Improving a minibinder against a Curtobacterium Asp23/Gls24 family protein

The target is an Asp23/Gls24 family envelope stress response protein from an unclassified Curtobacterium, possibly a single domain of it: MAHPDPRLRLALTEAAVRGLVRRAGDTMGGVVMGRCVLAGDLEQPGATVRIDVTAGLAYGEPAEPTAERLRRTVTETVQRHTGLVVEAVDVRFDDVYLP

The starting design is a 92-residue minibinder: SSPGPGEGEITVSLDADGNLIMPPVQLYDKNGNPMYVQIEIVLPDGSPVTAENAEDFEADDFEAENEEELSEEARERAREAVRKALEVLRAQ

Predicted structure:
Amino acid sequence: MAHPDPRLRLALTEAAVRGLVRRAGDTMGGVVMGRCVLAGDLEQPGATVRIDVTAGLAYGEPAEPTAERLRRTVTETVQRHTGLVVEAVDVRFDDVYLP
Amino acid sequence: SSPGPGEGEITVSLDADGNLIMPPVQLYDKNGNPMYVQIEIVLPDGSPVTAENAEDFEADDFEAENEEELSEEARERAREAVRKALEVLRAQ
Repeated sequence: MAHPDPRLRLALTEAAVRGLVRRAGDTMGGVVMGRCVLAGDLEQPGATVRIDVTAGLAYGEPAEPTAERLRRTVTETVQRHTGLVVEAVDVRFDDVYLP
Repeated sequence: SSPGPGEGEITVSLDADGNLIMPPVQLYDKNGNPMYVQIEIVLPDGSPVTAENAEDFEADDFEAENEEELSEEARERAREAVRKALEVLRAQ
């Protein structure tokens, strides 16, 4: 008698994706990552996601070039390591800190 | 800490192409009923975890899609499976 081949799927959590985003930003330098919010349907193949982050900006860092670098770093890291498609990364600097 | 009563160790290896091989394992659901399952560890798009991204993840980053249906012991054994899989992938 044929047995079904049931699968127990262990999937990457939304919290883990947020952790990946924070680590990518904190590794980049010049920022300290804060809150990260993901929007989108993460359960669909080819899922797209929008990412909203807040961060502290290091004193002396230029805001817009640093935001652009952060958006690129987060997009590249998430797409490479999760297979999600990132539609947008919105960056808000809500603090300035002394490194 | 030791795992609770188990049906044996979870073994993890790689095939020639670098894909994870995990033999099916017997686990128990929250009501004590046995389950004989093939464990799969997947990214959000359904693709498998690979050596290229294993360093970015830890065992706590993964959860069973039907976690509410598993016993606490089964959840811990699933976590052990992820931990072993990541170790094997990182060794490549």

The site centres on a target strand running from Arg7 to Leu12, which pairs with the binder's backbone. Beside it, one target helix presents Ala16, Leu20 and Arg23, and another ends in Arg80, His81 and Thr82 before a loop carrying Gly83 and Leu84.

All structures and binding effects here are computed, and none is an experimental measurement. Each candidate is built from and compared with the reference, the best design so far. Changes always refer to the binder.

The first candidate combines Asp61Glu, Phe62Tyr and Ala78Arg. Loop residue Asp61 hydrogen-bonds to target Thr13, strand residue Phe62 lies against target Leu10, Ala11 and Leu12, and helical Ala78 meets target Leu10. The set is predicted to diminish binding, and no reliable pose emerges. A hydroxyl and a bulky charged group may suit these greasy surroundings poorly.

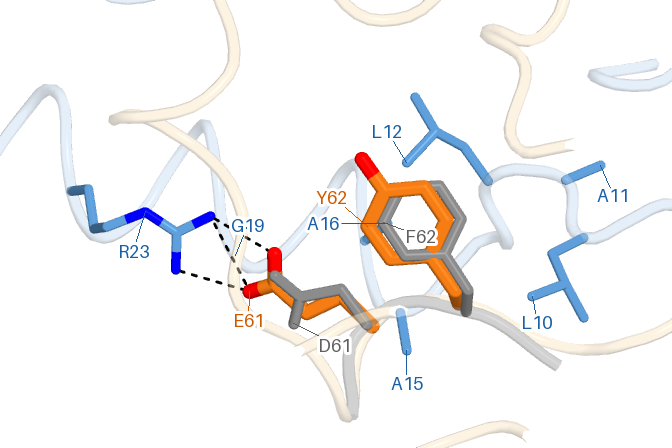
Asp61Glu and Phe62Tyr near target Leu10, Leu12 and Ala16, with old side chains gray, new ones orange and target residues blue. In every panel, a dashed line is a polar contact in that particular model; some don't hold up in repeat predictions, and the text doesn't count them.

Next come Val42Ile and Asp61Pro. Val42 pairs its backbone with target Leu10 and Leu12, while Asp61 holds target Thr13. The pair is predicted to be deleterious, leaving the binder's placement uncertain. Proline has no amide hydrogen to donate, which could disrupt backbone bonding.

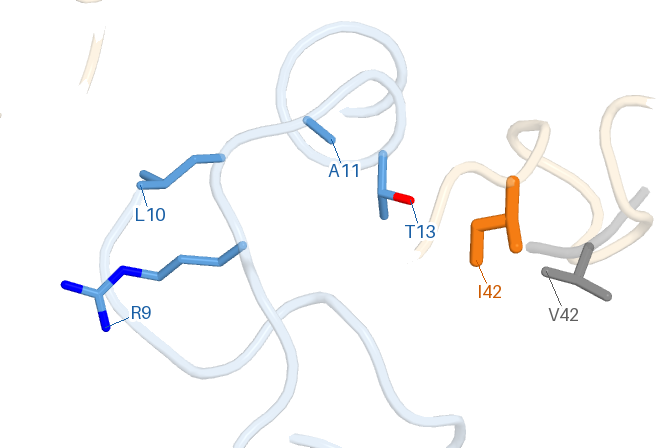
Val42Ile beside target Arg9, Leu10 and Ala11.

Phe62Met and Val82Leu alter two residues that rest on target Leu10, the latter from a helix. Predicted binding diminishes, with no dependable model of the complex. Both remain hydrophobic, so shape may matter as well as greasiness.

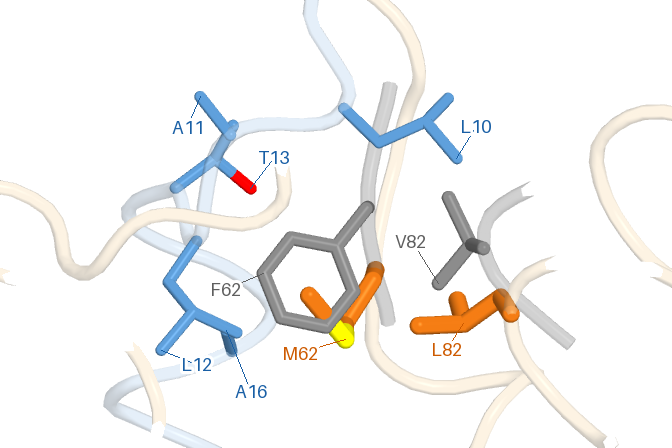
Phe62Met and Val82Leu near target Leu10, Ala11 and Leu12.

Asp45Asn and Phe57His change two loop residues, the first lying against target Gly83 and the second against target Leu12 and His81. This candidate is predicted to boost binding greatly and becomes the reference. Asn45 hydrogen-bonds to the backbone of target Gly83, and His57 keeps the old packing while bonding to the backbone of target His81. Both side chains can donate hydrogen bonds, plausibly satisfying exposed carbonyls at the helix end, though their contributions cannot be separated.

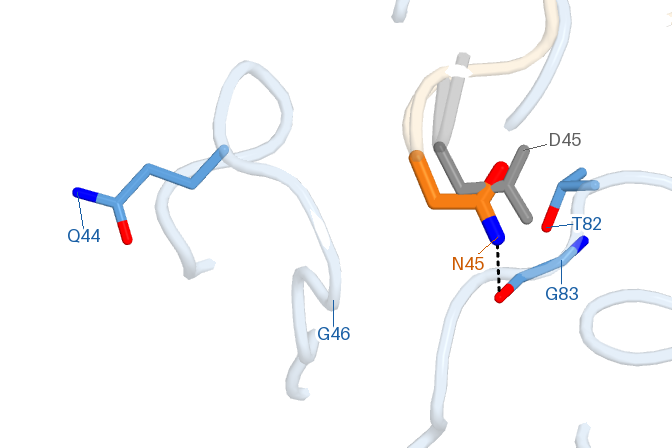
Asp45Asn near target Thr82 and Gly83.

Leu27Met, Asn53Glu and Leu70Ile follow. Leu27 grazes target Leu8, Leu70 rests on it, and helical Asn53 sits against target His81. They are predicted to be strongly deleterious. No trustworthy pose is available to show why.

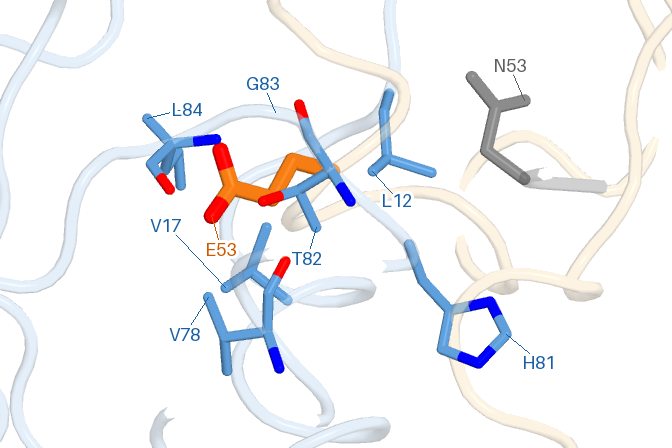
Asn53Glu, overlaid on the earlier design's pose, near target His81 and Thr82.

Tyr36Glu and Glu40Asp lie in the binder strand that pairs with the target. Tyr36 only brushes target Pro6, whereas Glu40 forms salt bridges with target Arg7 and Arg9. Binding is predicted to diminish sharply, and the pose is unresolved. Aspartate keeps the charge, but its shorter reach and weaker preference for strands may be costly.

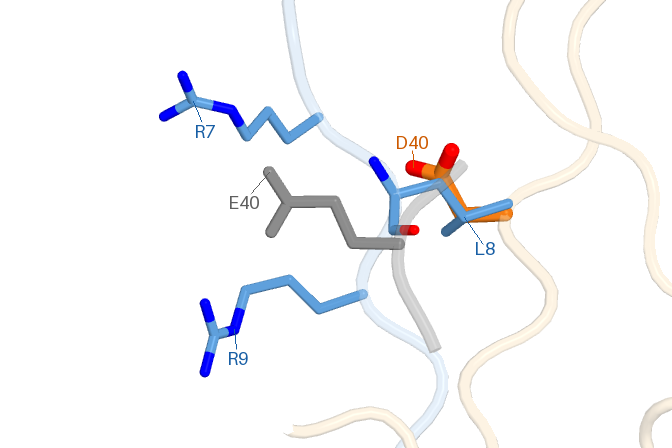
Glu40Asp, overlaid on the earlier design's pose, beside target Arg7 and Arg9.

Another candidate joins Phe62Leu, Ala64Lys and Leu70Met. Phe62 covers target Leu10 to Leu12, Ala64 skims target Leu8 to Leu10, and Leu70 meets target Leu8. The combination is predicted to be highly deleterious and yields no convincing pose. Losing the ring or crowding the strand could each be responsible.

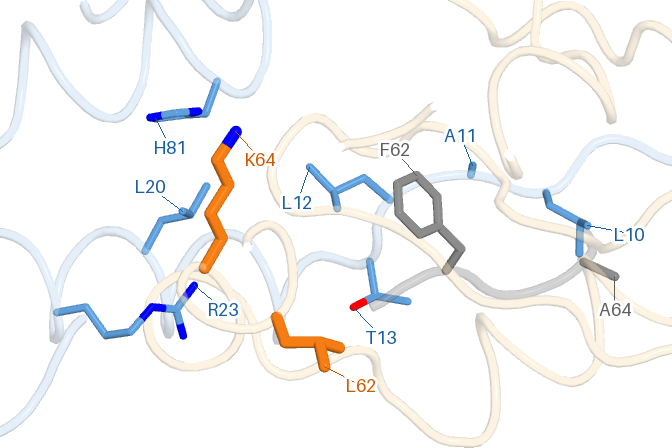
Phe62Leu and Ala64Lys, overlaid on the earlier design's pose, near target Leu10, Ala11 and Leu12.

Tyr36Val and Ala64Leu replace residues that only lightly touch the target, at Pro6 and along Leu8 to Leu10 respectively. Predicted binding diminishes steeply, again without a reliable pose. With both lysine and leucine appearing in weaker candidates, position 64 may have little room.

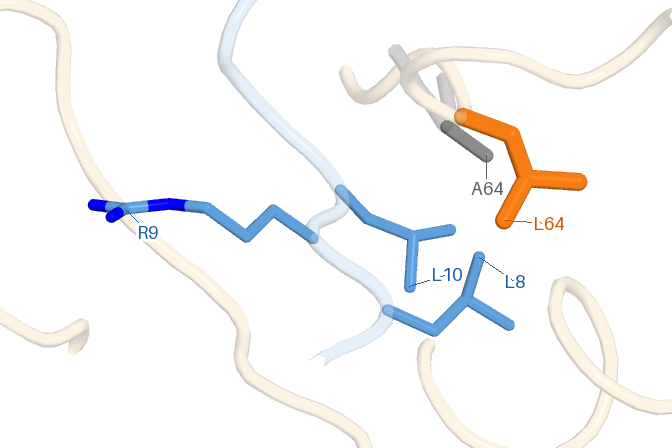
Ala64Leu beside target Leu8, Arg9 and Leu10.

Asp56Leu and Glu63Lys affect residues that bind through their backbones, helical Asp56 to target Arg23 and strand residue Glu63 to target Ala11. The pair is predicted to be beneficial and is carried forward. Both bonds persist, Leu56 packs against target Leu20 and His81, and Lys63 reaches target Thr13. Covering a hydrophobic patch with leucine instead of a carboxylate is one likely reason.

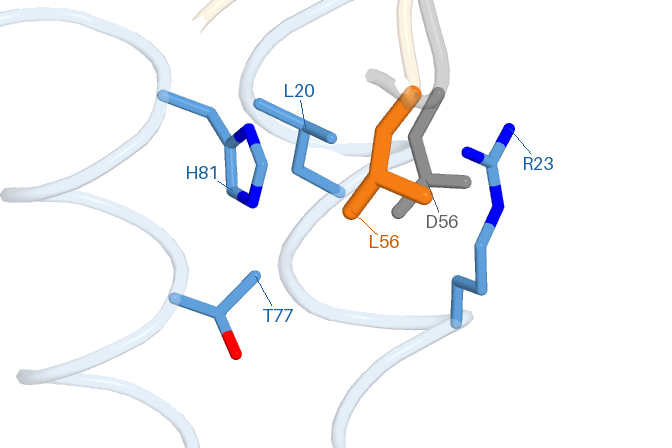
Asp56Leu near target Leu20, Arg23 and His81.

Gly4Leu, His57Phe and Glu73Ala come next. Only His57 has steady contacts, packing on target Leu12 and His81 and bonding to the latter's backbone. The trio is predicted to boost binding and becomes the reference. Phe57 retains only target Leu12, and Leu4 and Ala73 stay clear of the target. Binder Glu52 gains a salt bridge to target Arg80 and packs on His81, while the contacts of Leu56 with target Leu20 and Lys63 with target Thr13 lapse. The salt bridge may help, and the His57 hydrogen bond appears dispensable.

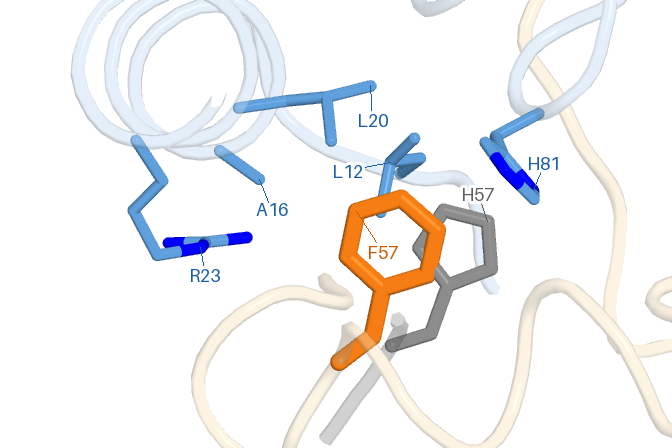
His57Phe near target Leu12, Leu20 and His81.

In Tyr36Phe, Pro44Leu and Lys63Phe, the outgoing tyrosine brushes target Pro6, the loop proline nestles among target Leu12, Thr82 and Leu84, and the lysine's backbone pairs with target Ala11. The predicted effect is strongly deleterious. Leu44 still meets both leucines and bonds to target Thr82 through its backbone, while Phe63 adds packing on target Thr13. These contacts do not explain the loss, but proline's rigidity may matter.

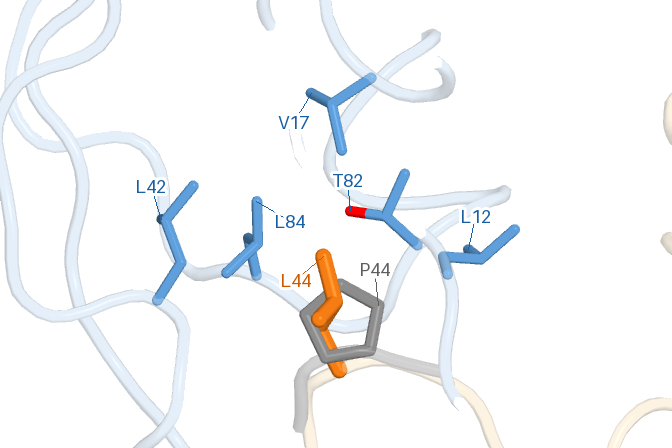
Pro44Leu among target Leu12, Thr82 and Leu84.

Glu52Trp and Phe57Met replace the helical salt-bridge partner of target Arg80 and the ring on target Leu12. Binding is predicted to diminish greatly. Trp52 lies against target Arg80 without pairing charges, and Met57 touches target Leu12 and His81. New polar contacts form nearby, but Pro44 and Asn45 let go of target Leu84 and Gly83, suggesting that the loop is displaced.

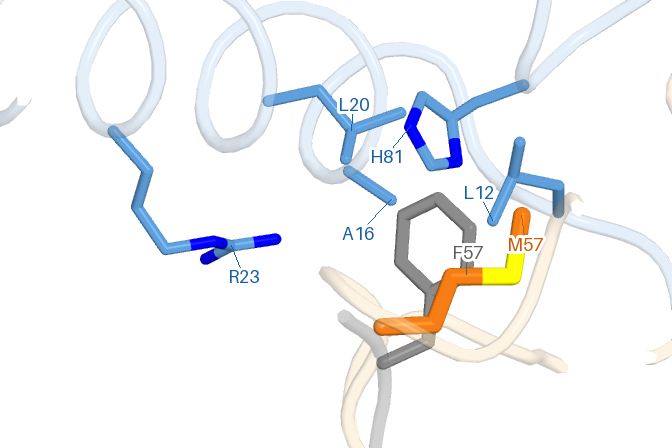
Phe57Met near target Leu12 and His81.

Leu56Glu and Phe62Met change the residue against target Arg23 and His81 and the one against target Ala11 and Leu12. Together they are predicted to be very deleterious. Neither new residue holds a steady contact, and Val42 loses its backbone bond to target Leu12. The damage seems to spread into the strand pairing.

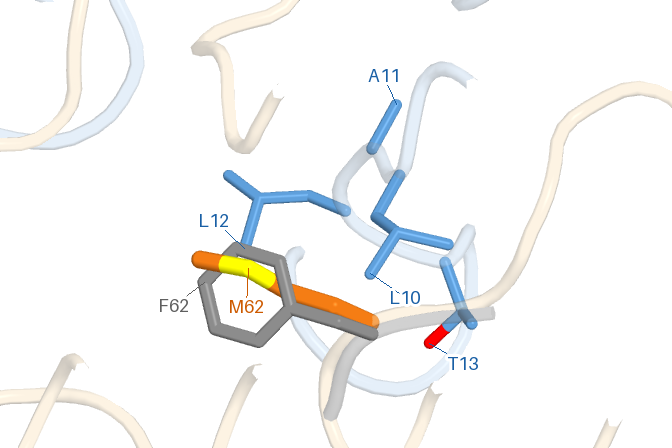
Phe62Met beside target Ala11 and Leu12.

Leu43Ile, Phe57Leu and Glu65Tyr all fall in loops. Leu43 touches target Thr82, Phe57 touches target Leu12, and Glu65 forms a salt bridge and a backbone bond with target Arg9. The set is predicted to diminish binding markedly. Ile43 keeps its contact, Leu57 adds target Leu20 and Tyr65 adds target Ala11, but the salt bridge disappears. Extra packing probably cannot replace that charge pair.

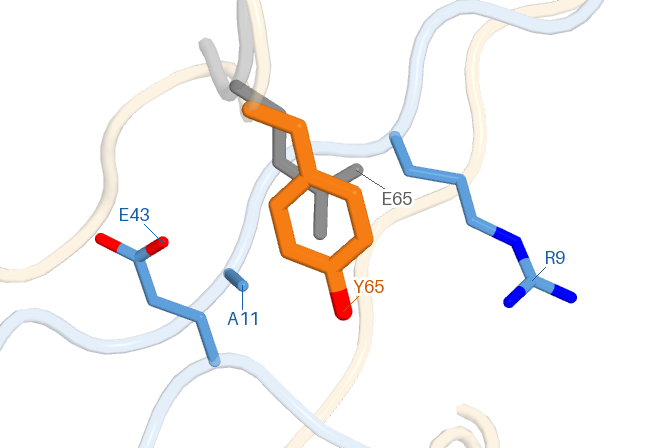
Glu65Tyr near target Arg9 and Ala11.

Phe57Leu is then paired with Leu70Val, altering residues on target Leu12 and Leu8 respectively. This is predicted to be deleterious. Leu57 again reaches target Leu20, but Val70 scarcely meets target Leu8, and Ile39 parts from target Leu8 and Leu10. The shorter valine may leave this patch loosely covered.

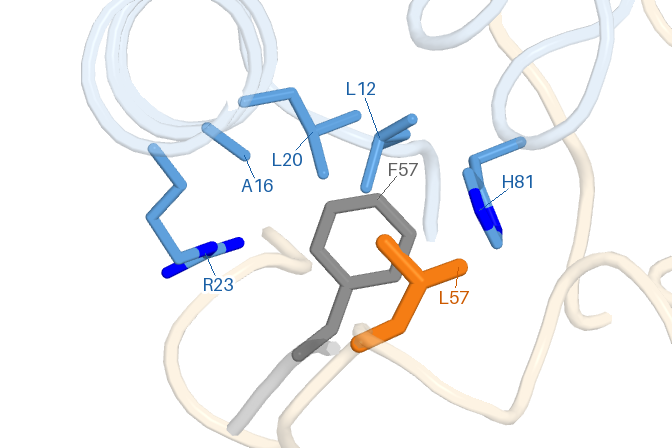
Phe57Leu near target Leu12 and Leu20.

Phe57Leu with Glu65Gln changes the ring on target Leu12 and the acid on target Arg9. Predicted binding diminishes. Leu57 packs as in the previous candidate, and Gln65 keeps only the backbone bond. The missing charge is a plausible cause, though Leu57 is also suspect, since every candidate carrying it falls behind.

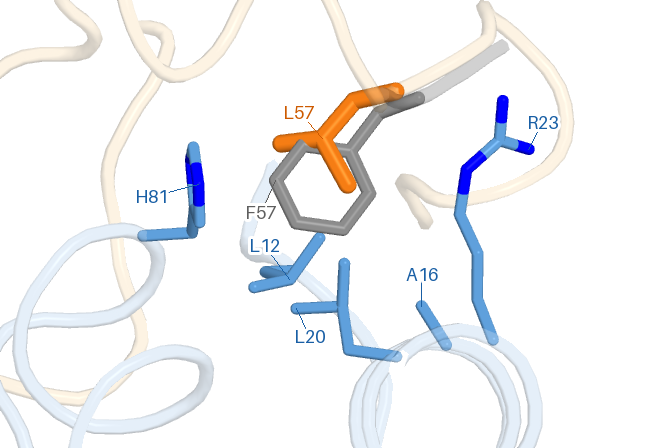
Phe57Leu with target Leu12, Ala16 and Leu20.

Phe62Met and Glu65Tyr replace the ring over target Ala11 and Leu12 and the acid at target Arg9. They are predicted to be strongly deleterious. Met62 keeps the ring's contacts, but Tyr65 cannot form the salt bridge, and Val42 again loses its bond to target Leu12. That recurrence suggests Phe62 helps brace the strand pairing.

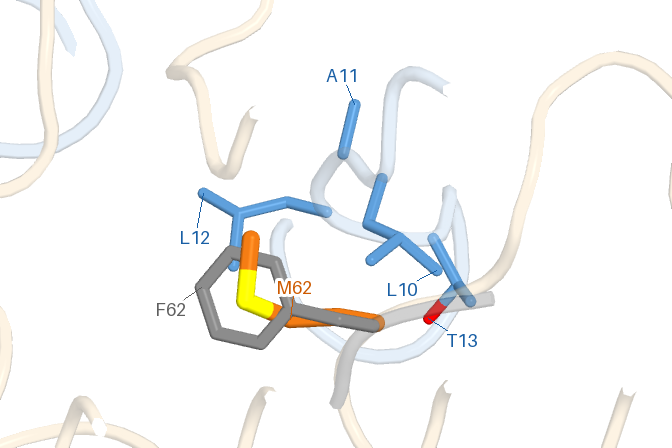
Phe62Met near target Leu10, Ala11 and Leu12.

Tyr36Phe and Asn66Gln alter residues that just graze target Pro6 and Leu8 respectively. The pair is predicted to be neutral, so the reference stands. Phe36 brushes target Asp5 and Pro6, and Gln66 has no lasting contact. This hints that the earlier loss involving Tyr36Phe came from Pro44Leu or Lys63Phe.

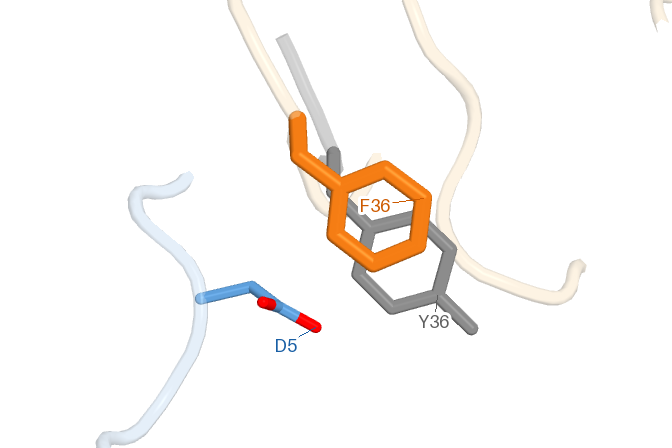
Tyr36Phe near target Asp5.

The best design carries Gly4Leu, Asp45Asn, Asp56Leu, Glu63Lys and Glu73Ala, with position 57 back at phenylalanine. It has a confidently modelled interface and is predicted to bind far better than the start: SSPLPGEGEITVSLDADGNLIMPPVQLYDKNGNPMYVQIEIVLPNGSPVTAENAELFEADDFKAENEEELSEAARERAREAVRKALEVLRAQ

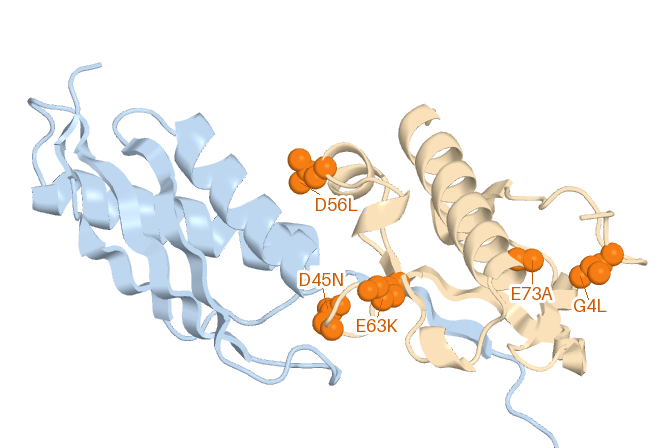
The final complex, with the target pale blue, the binder pale orange and side chains that differ from the start as orange spheres.

The predictions favor a binder that pairs its backbone with the target strand through positions 38, 40, 42, 63 and 65, and covers target Leu8, Leu10 and Leu12 with well-fitted hydrophobic side chains, including Ile39, Leu70, Val82 and rings at 57 and 62. They favor glutamates at 40 and 65 for target Arg9 and at 52 for target Arg80. Around the helices, they favor proline at 44, neutral asparagine at 45 and leucine at 56, with Asp61 holding target Thr13. Because changes were made in groups, each preference is an inference. The modelled losses argue against shortening or neutralizing those glutamates, replacing Phe62, enlarging position 64, or accepting extra packing at the expense of salt bridges and strand pairing.